# Designing a minibinder against the flagellar chaperone FliS

The binder covers a largely helical surface of FliS, a flagellar secretion chaperone from Alphaproteobacteria, where nonpolar side chains lie among charged ones. The starting design is a three-helix minibinder of 81 residues. All structures and binding changes here come from computation, not laboratory measurement.

Target sequence: MHMQAVKSYQKTSNQDFIQSASPEQVVHFLLSQLKSELNKLNSCIQNKDMSGKADSMTKVLMNIHVLGTSLDFEKGGVIATNLFQLYEHIRLVSIKASQENNHDILKSALTVASEIEDAWKSLIELSK

Starting binder: DLIEALAEIFKELLEAFDLDSESRLEAAEALAGAIVILKREYENGEMSKEEAIEEFERIVEELLEALKEEEEEEEEEEEEE

Modelled complex:
């Protein structure tokens, strides 16, 4: 049940608009939040804000987990592998940037996150 | 532009499979990753525009078939309850 991760996130969110949102709106929010939290992580590393860094990193990893577990790969083959690799890239780069306190490393993660969101918006817009 | 062409392929094939809204959303999410990869291969000169379109078409068809099979399996399980 691919969408169960999104629905579980929805039920456990402390944000009222998430609890009442459609699955499409939740996916849109998660992709947008991933970008926002990556930018926050970048700023926290620059400013040596250790509490903010830990908070932003937690949210980045949670967003990736929810988005990634929506991908059941039994019949997805190469497609699923490629998308999983994109999320793995974001995850590993974020961890490395945090461990090394080097915000410049995050640039590739921000680019990939933005490209995924742009592609998704195009598909959703034309599918309606 | 390549992204628009790929998205149009998704729309056309999606109409043939009569998937529910959750399966359509799942497909869009999974295929967003495919678009990112194919666009990069095209921009890097590793793949022509025509090759990217053909590969995306194959990917979409395979994914939509898989999602339709999953929907039919879920319907059978619900009837057994």
């Amino acid at each position: 049940m691919h969408m169960q991760a999104v629905k579980s996130y929805q039920k456990t969110s402390n944000q009222d608009f998430i609890q009442s949102a459609s699955p499409e709106q939740v996916v849109h929010f998660l992709l947008s939040q991933l970008k926002s939290e990556l930018n926050k992580l970048n700023s926290c590393i620059q400013n040596k804000d250790m509490s903010g860094k830990a908070d932003s990193m937690t949210k980045v990893l949670m967003n990736i987990h929810v988005l990634g577990t929506s991908l059941d790969f039994e019949k997805g083959g190469v497609i699923a592998t490629n998308l999983f690799q994109l999320y793995e890239h974001i995850r590993l780069v974020s961890i490395k940037a945090s461990q090394e306190n080097n915000h410049d490393i995050l640039k590739s993660a921000l680019t990939v996150a933005s490209e995924i969101e742009d592609a998704w918006k195009s598909l959703i817009e034309l599918s309606k | 532009d390549l992204i628009e062409a790929l998205a149009e392929i998704f729309k056309e094939l999606l109409e043939a499979f009569d998937l529910d809204s959750e399966s359509r959303l799942e497909a869009a999410e999974a295929l967003a990753g495919a678009i990112v990869i194919l666009k990069r291969e095209y921009e890097n000169g590793e793949m022509s525009k025509e090759e990217a379109i053909e590969e995306f078409e194959r990917i979409v068809e395979e994914l939509l078939e898989a999602l339709k099979e999953e929907e039919e399996e879920e319907e059978e399980e619900e009837e057994e309850e």

Each variant is made from the running best, initially the starting design, and compared with it. Target residues are labelled as such; all others belong to the binder.

## 1. What happens with Glu22 to Lys, Glu26 to Gln, Ala28 to Ser and Leu31 to Met?

Predicted affinity is essentially unchanged, so the starting design stays. The binder shifts, and position 22 trades a salt bridge with target Lys7 for a like charge near target Lys75. Position 26 moves its hydrogen bond from target His2 to target Asp72, position 28 moves from target Ile124 to target Trp120, and Met31 remains peripheral. Gains and losses may cancel.

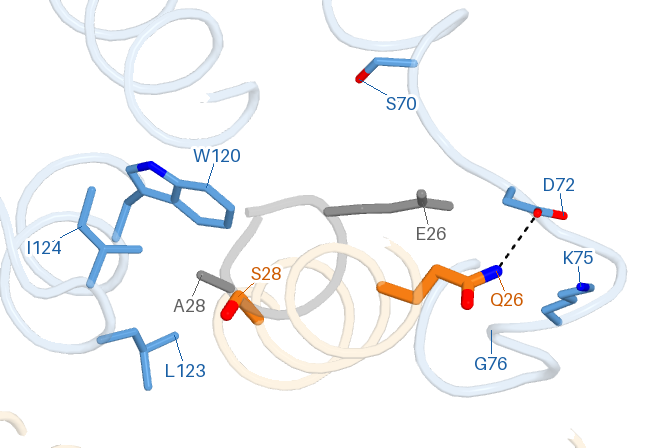
Glu26 to Gln and Ala28 to Ser near target Asp72, Lys75 and Trp120, with old side chains gray, new ones orange and target residues blue. Throughout, dashed lines are the polar contacts of just the one model drawn; only those that persist from model to model count as bonds in the text.

## 2. What about Lys11 to Trp, Glu29 to Thr, Gly33 to Trp and Ala34 to Ile?

This variant is much less likely to bind, by the model, which cannot place it reliably. Previously, Lys11 lies against target Leu126, Glu29 hydrogen-bonds to target Ser70, and Gly33 grazes target Leu83 and Leu86. Tryptophan may not fit at position 33, but no mutation is tested separately.

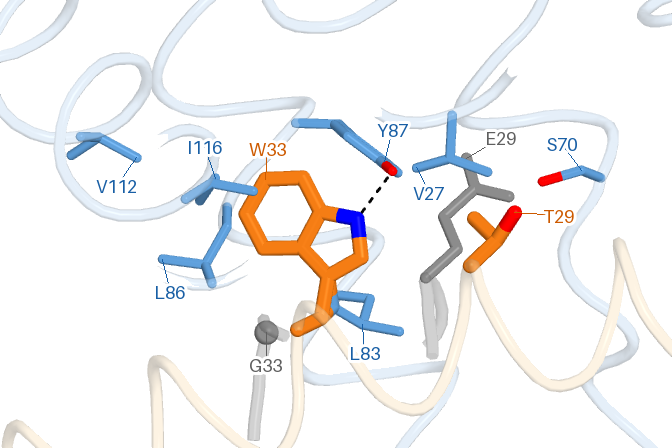
Glu29 to Thr and Gly33 to Trp with target Ser70, Leu83 and Leu86.

## 3. How does Glu26 to Arg fare?

It is predicted to weaken binding. Arg26 gives up the hydrogen bond to target His2 and rests on target Phe73, while Glu22 loses its salt bridge and Leu25 leaves target Trp120. A long, positive side chain may unsettle the neighboring packing.

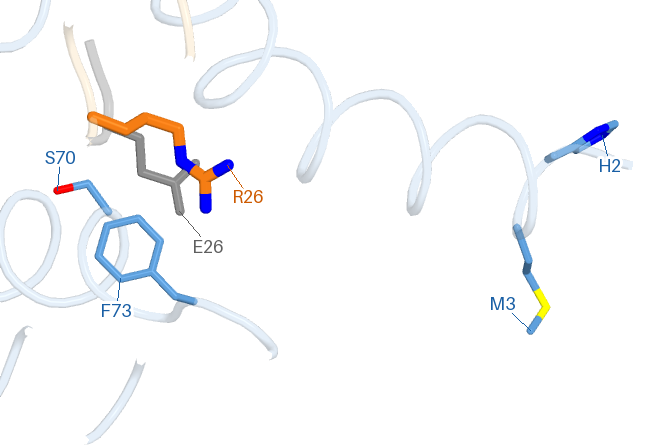
Glu26 to Arg with target His2 and Phe73.

## 4. What does Glu26 to Leu do?

Predicted affinity holds about level, and the mutation is not kept. Leu26 leaves target His2 to lie against target Asp72 and Lys75. The original hydrogen bond therefore seems dispensable, as does the Glu22 salt bridge, which disappears here too.

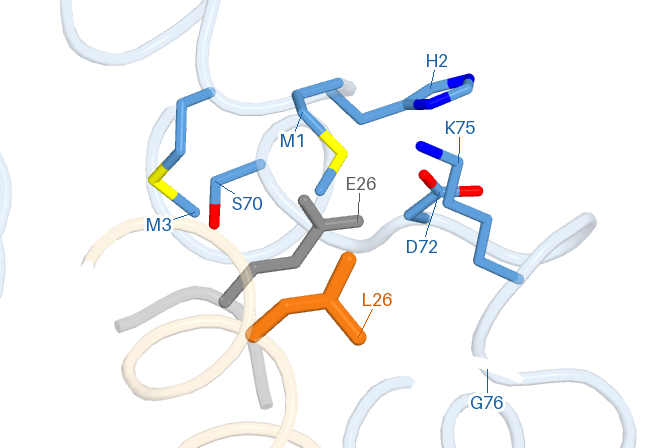
Glu26 to Leu with target His2, Asp72 and Lys75.

## 5. What follows from Phe10 to Val, Lys11 to Gln, Ala32 to Leu and Glu69 to Trp?

Together they are expected to reduce affinity. Val10 keeps target Leu123 but loses target Ser127, Gln11 only brushes target Leu126, and Trp69 forfeits a salt bridge with target Lys75. Leu32 reaches beyond target Ala119 and Trp120 to target Leu83, Ile116 and Leu123, yet the added contact does not rescue the variant.

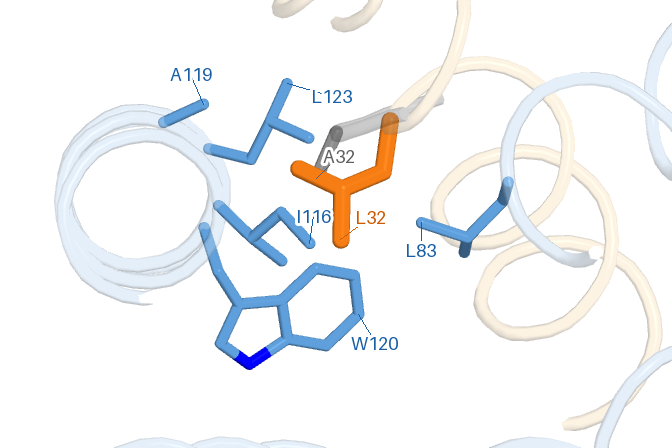
Ala32 to Leu among target Leu83, Ile116, Ala119, Trp120 and Leu123.

## 6. And Ile3 to Thr, Phe10 to Leu, Lys11 to Arg and Ala32 to Leu?

Predicted affinity decreases sharply. Thr3 gains contact with target Ala119 and Arg11 hydrogen-bonds to the backbone of target Leu126, but Leu10 misses target Ser127. Leu32 again reaches further, and again Ala28 loses target Ile124. Leucine might wedge the helices apart, though the change at position 10 could also be responsible.

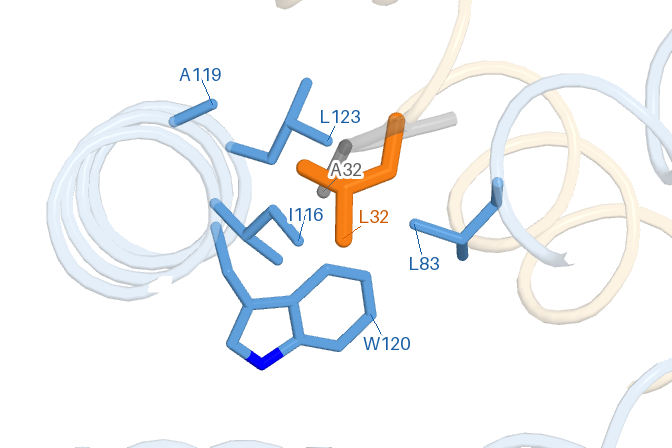
Ala32 to Leu beside target Leu83, Ile116, Ala119 and Trp120.

## 7. What is the effect of Ile59 to Gln?

The mutation is predicted to strengthen binding and enters the running best. Both side chains lie against target Ile79 from helix 3, so the contacts do not explain the gain. Glutamine may suit a partly exposed site, packing with its stem while its amide meets water.

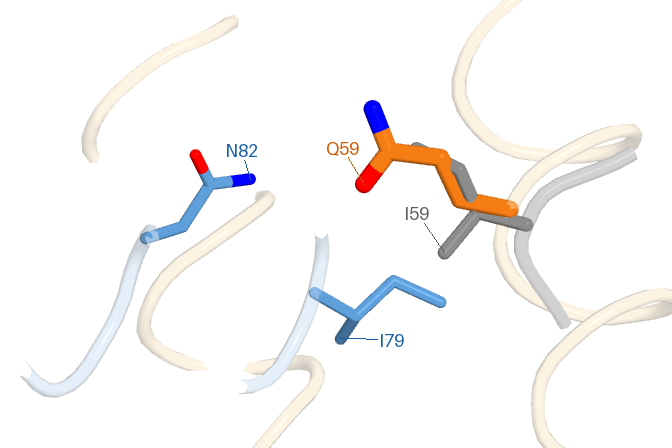
Ile59 to Gln with target Ile79 and Asn82.

## 8. How does Gln59 to Tyr compare?

Predicted affinity decreases, so Gln59 stays. Tyrosine keeps target Ile79 and adds target Val78, but Glu26 and Ala30 lose target Leu71. The bulky ring may nudge the binder out of position.

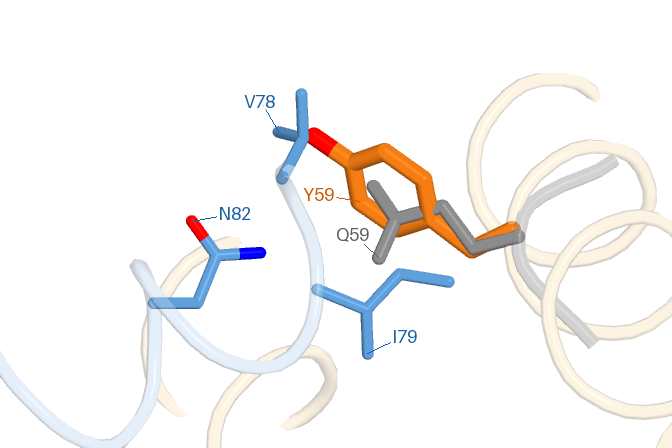
Gln59 to Tyr with target Val78, Ile79 and Asn82.

## 9. What comes of Glu8 to Arg, Ala32 to Glu, Ala34 to Lys and Glu74 to Lys?

Binding is predicted to weaken greatly, and no dependable bound arrangement emerges. Of the original residues, only Ala32 makes firm contact, with target Ala119 and Trp120. Burying a charge there is a plausible cause, although the other mutations may contribute.

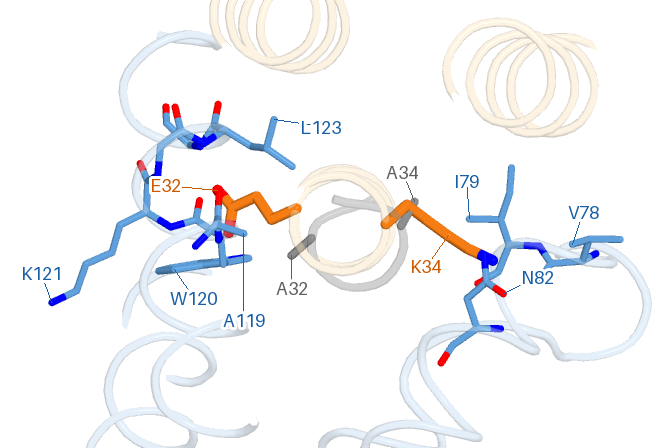
Ala32 to Glu and Ala34 to Lys, overlaid on the earlier design's pose, near target Asn82, Ala119 and Trp120.

## 10. What happens with Arg24 to Asn?

The variant is far less likely to bind, by the model, and its placement is uncertain. Arg24 only grazes target Ser127, which hardly explains so large an effect. Its reach or charge may matter, or asparagine may destabilize helix 2.

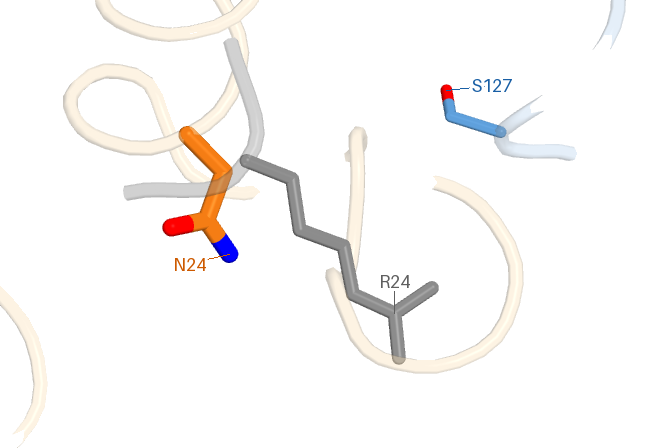
Arg24 to Asn, overlaid on the earlier design's pose, beside target Ser127.

## 11. What does Ala30 to Leu do?

It is expected to enhance affinity and joins the running best. Where alanine touches target Leu71, leucine meets target Ala80, plausibly filling spare nonpolar space. Lys39 also gains a salt bridge with target Glu115, while Glu26 now sits near the like charge of target Asp72.

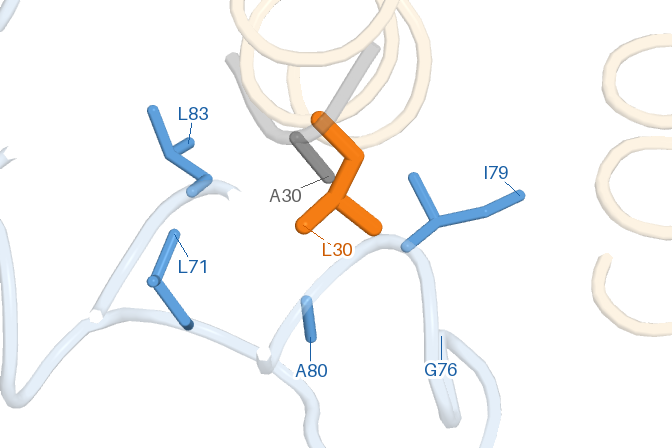
Ala30 to Leu with target Leu71, Ile79 and Ala80.

## 12. What about Ile3 to Val, Phe17 to Tyr, Glu26 to Ile and Ala66 to His?

Predicted affinity increases, and all four mutations are carried forward. Ile26 replaces the charge near target Asp72 with nonpolar contact to target Met1. His66 rests against target Lys75, which alanine only skims, while positions 3 and 17 still make no lasting target contact. Relieved repulsion and added packing may both help, but neither is isolated.

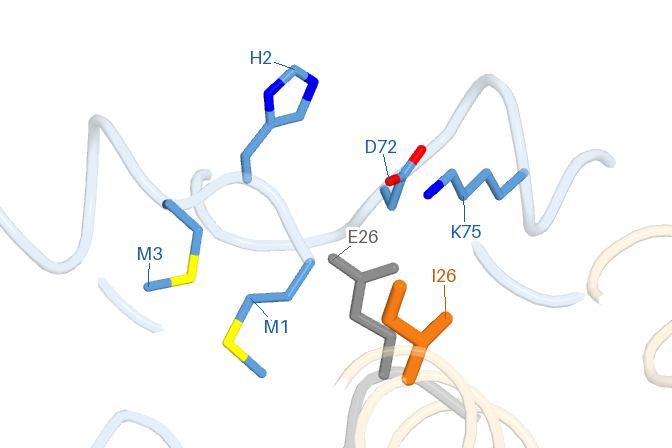
Glu26 to Ile with target Met1, Asp72 and Lys75.

## 13. How does Glu4 to Lys fare?

The model sees no real change in binding, and Glu4 stays. Neither side chain holds a contact with the target, which probably explains why reversing the charge matters little.

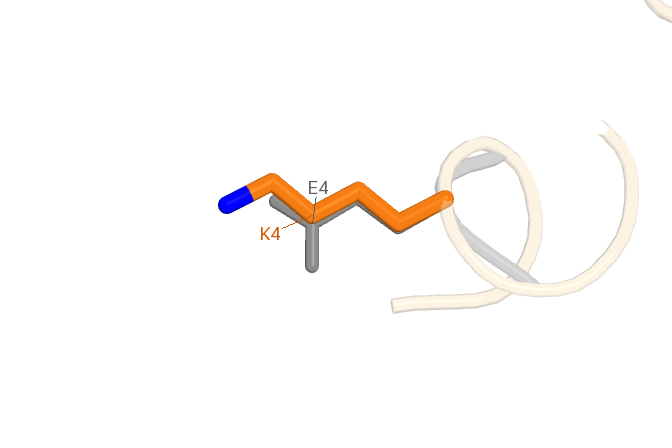
Glu4 to Lys, with no target residue near enough to draw.

## 14. What is the effect of Arg40 to Ile?

Predicted affinity stays about the same, so the mutation is not adopted. Arg40's initial salt bridge with target Glu115 has already faded to a light touch, and Ile40 only brushes target Leu86 and Val112. Little seems to be at stake here.

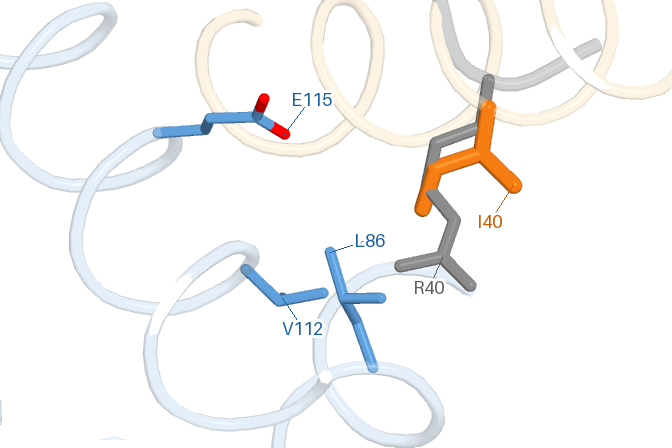
Arg40 to Ile with target Leu86, Val112 and Glu115.

## 15. What follows from Leu31 to Gly?

This mutation is expected to reduce affinity substantially. Leu31 merely grazes target Ile79 and Leu123, and glycine retains only the latter, so direct contacts explain little. Glycine may loosen helix 2 or leave a cavity in the binder, which would fit the tolerance of methionine in variant 1.

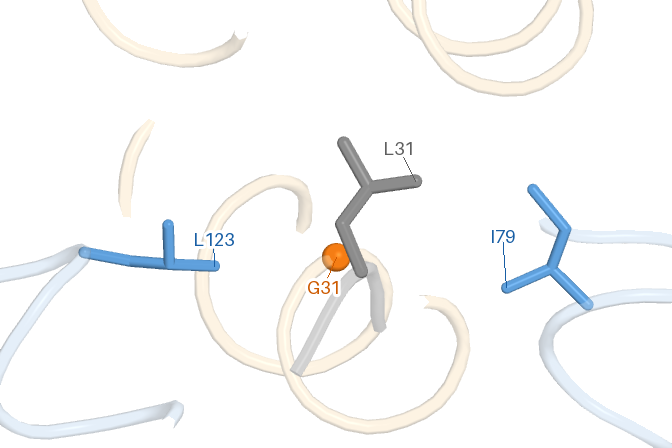
Leu31 to Gly with target Ile79 and Leu123.

## 16. What comes of Phe10 to Met, Lys39 to Gln, Gln59 to Leu and Glu70 to Gln?

The combination is predicted to weaken binding severely. Met10 loses target Ser127, and Gln39 loses the salt bridge with target Glu115. Leu59 keeps target Ile79, and Gln70 settles more closely on target Lys75. The individual effects cannot be separated.

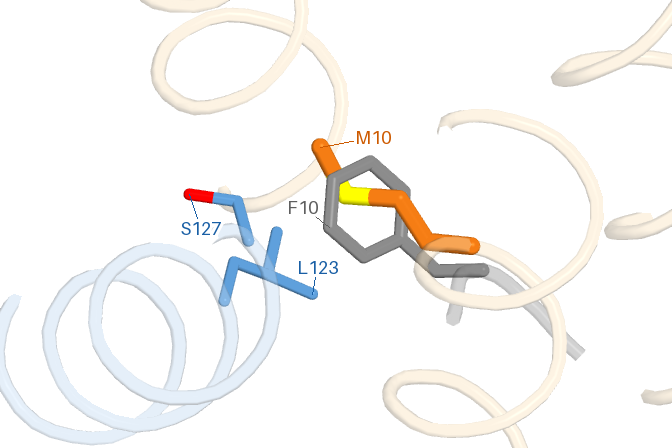
Phe10 to Met with target Leu123 and Ser127.

## 17. What does Phe10 to Leu do alone?

Predicted affinity decreases steeply. Phenylalanine spans target Leu123 and Ser127, whereas leucine reaches only the former. The ring's size and shape probably matter beyond that contact, which variant 1 loses without penalty. This mutation could also account for much of the decline in variant 6.

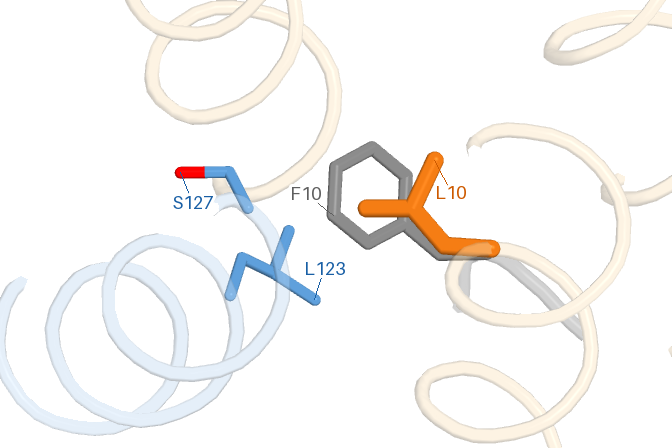
Phe10 to Leu with target Leu123 and Ser127.

## 18. How does Leu67 to Phe compare?

The variant is less likely to bind, by the model. Both side chains lie against target Lys75, but Ala28 loses target Leu123 as helix 1 picks up new contacts. The larger ring may tilt the binder, though the contacts give no clear cause.

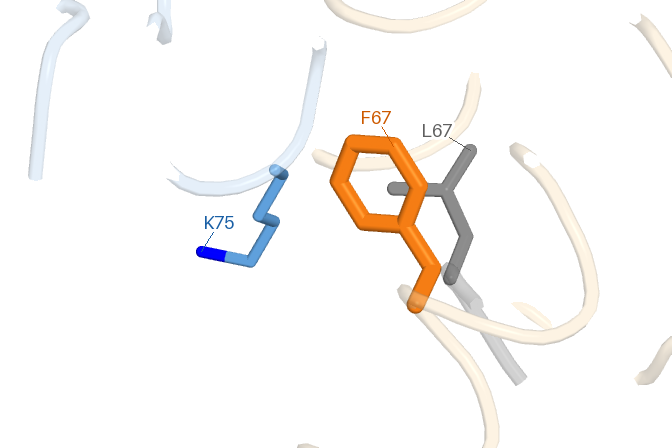
Leu67 to Phe with target Lys75.

## 19. What happens with Glu74 to Ile?

No appreciable change in affinity is predicted, and Glu74 stays. Isoleucine gives up a salt bridge with target Lys75 and finds no replacement contact. That charge pair is probably exposed to water and worth little.

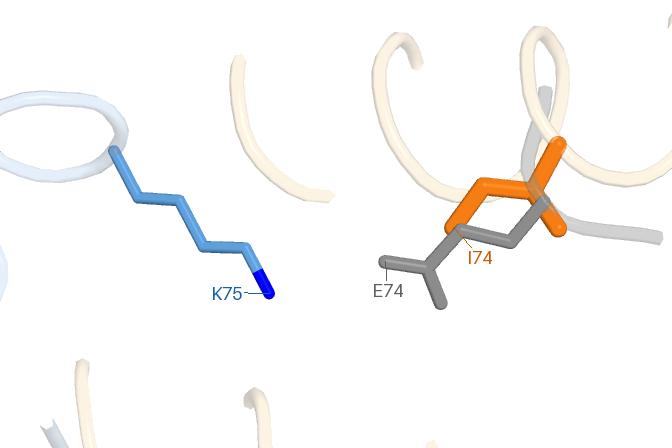
Glu74 to Ile with target Lys75.

## What this target wants from a binder

The overall best is variant 12, carrying Ile3 to Val, Phe17 to Tyr, Glu26 to Ile, Ala30 to Leu, Ile59 to Gln and Ala66 to His. Its interface is modelled with confidence, and its predicted affinity is far above the starting design's.

Final binder: DLVEALAEIFKELLEAYDLDSESRLIAAELLAGAIVILKREYENGEMSKEEAIEEFERQVEELLEHLKEEEEEEEEEEEEE

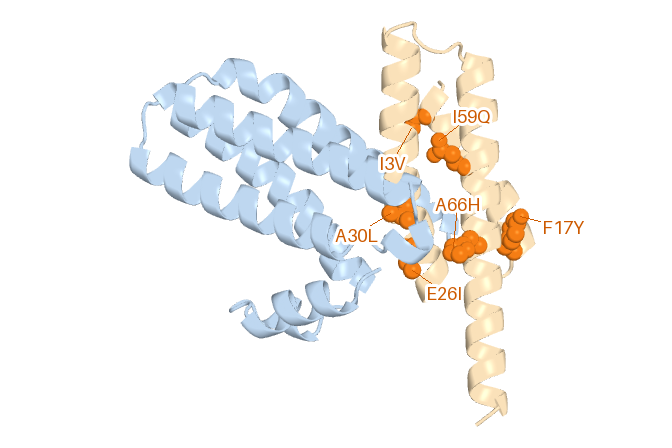
The final complex, with the target pale blue, the binder pale orange and side chains that differ from the start as orange spheres.

The predictions favor a largely nonpolar face on helix 2. Ala28, Ala32 and Ile35 cover target Ala119, Trp120, Leu123 and Ile124, while Val36 and Ile37 meet target Leu86. Single mutations support leucine at position 30 against target Ala80, a substantial side chain at 31, and arginine at 24, which hydrogen-bonds to the backbone of target Ser127 in the final model.

On the flanking helices, the predictions favor phenylalanine at position 10 against target Leu123 and Ser127, glutamine at 59 beside target Ile79, and leucine over phenylalanine at 67. Ile26 and His66 have support only as part of a group.

The model disfavors arginine at position 26, glycine at 31, tyrosine at 59 and replacing the ring at 10. Enlarging Ala32 or Gly33 also looks risky, though this is tested only in combinations. Overall, the predictions favor well-fitted packing and sound helices over extra bulk or peripheral salt bridges.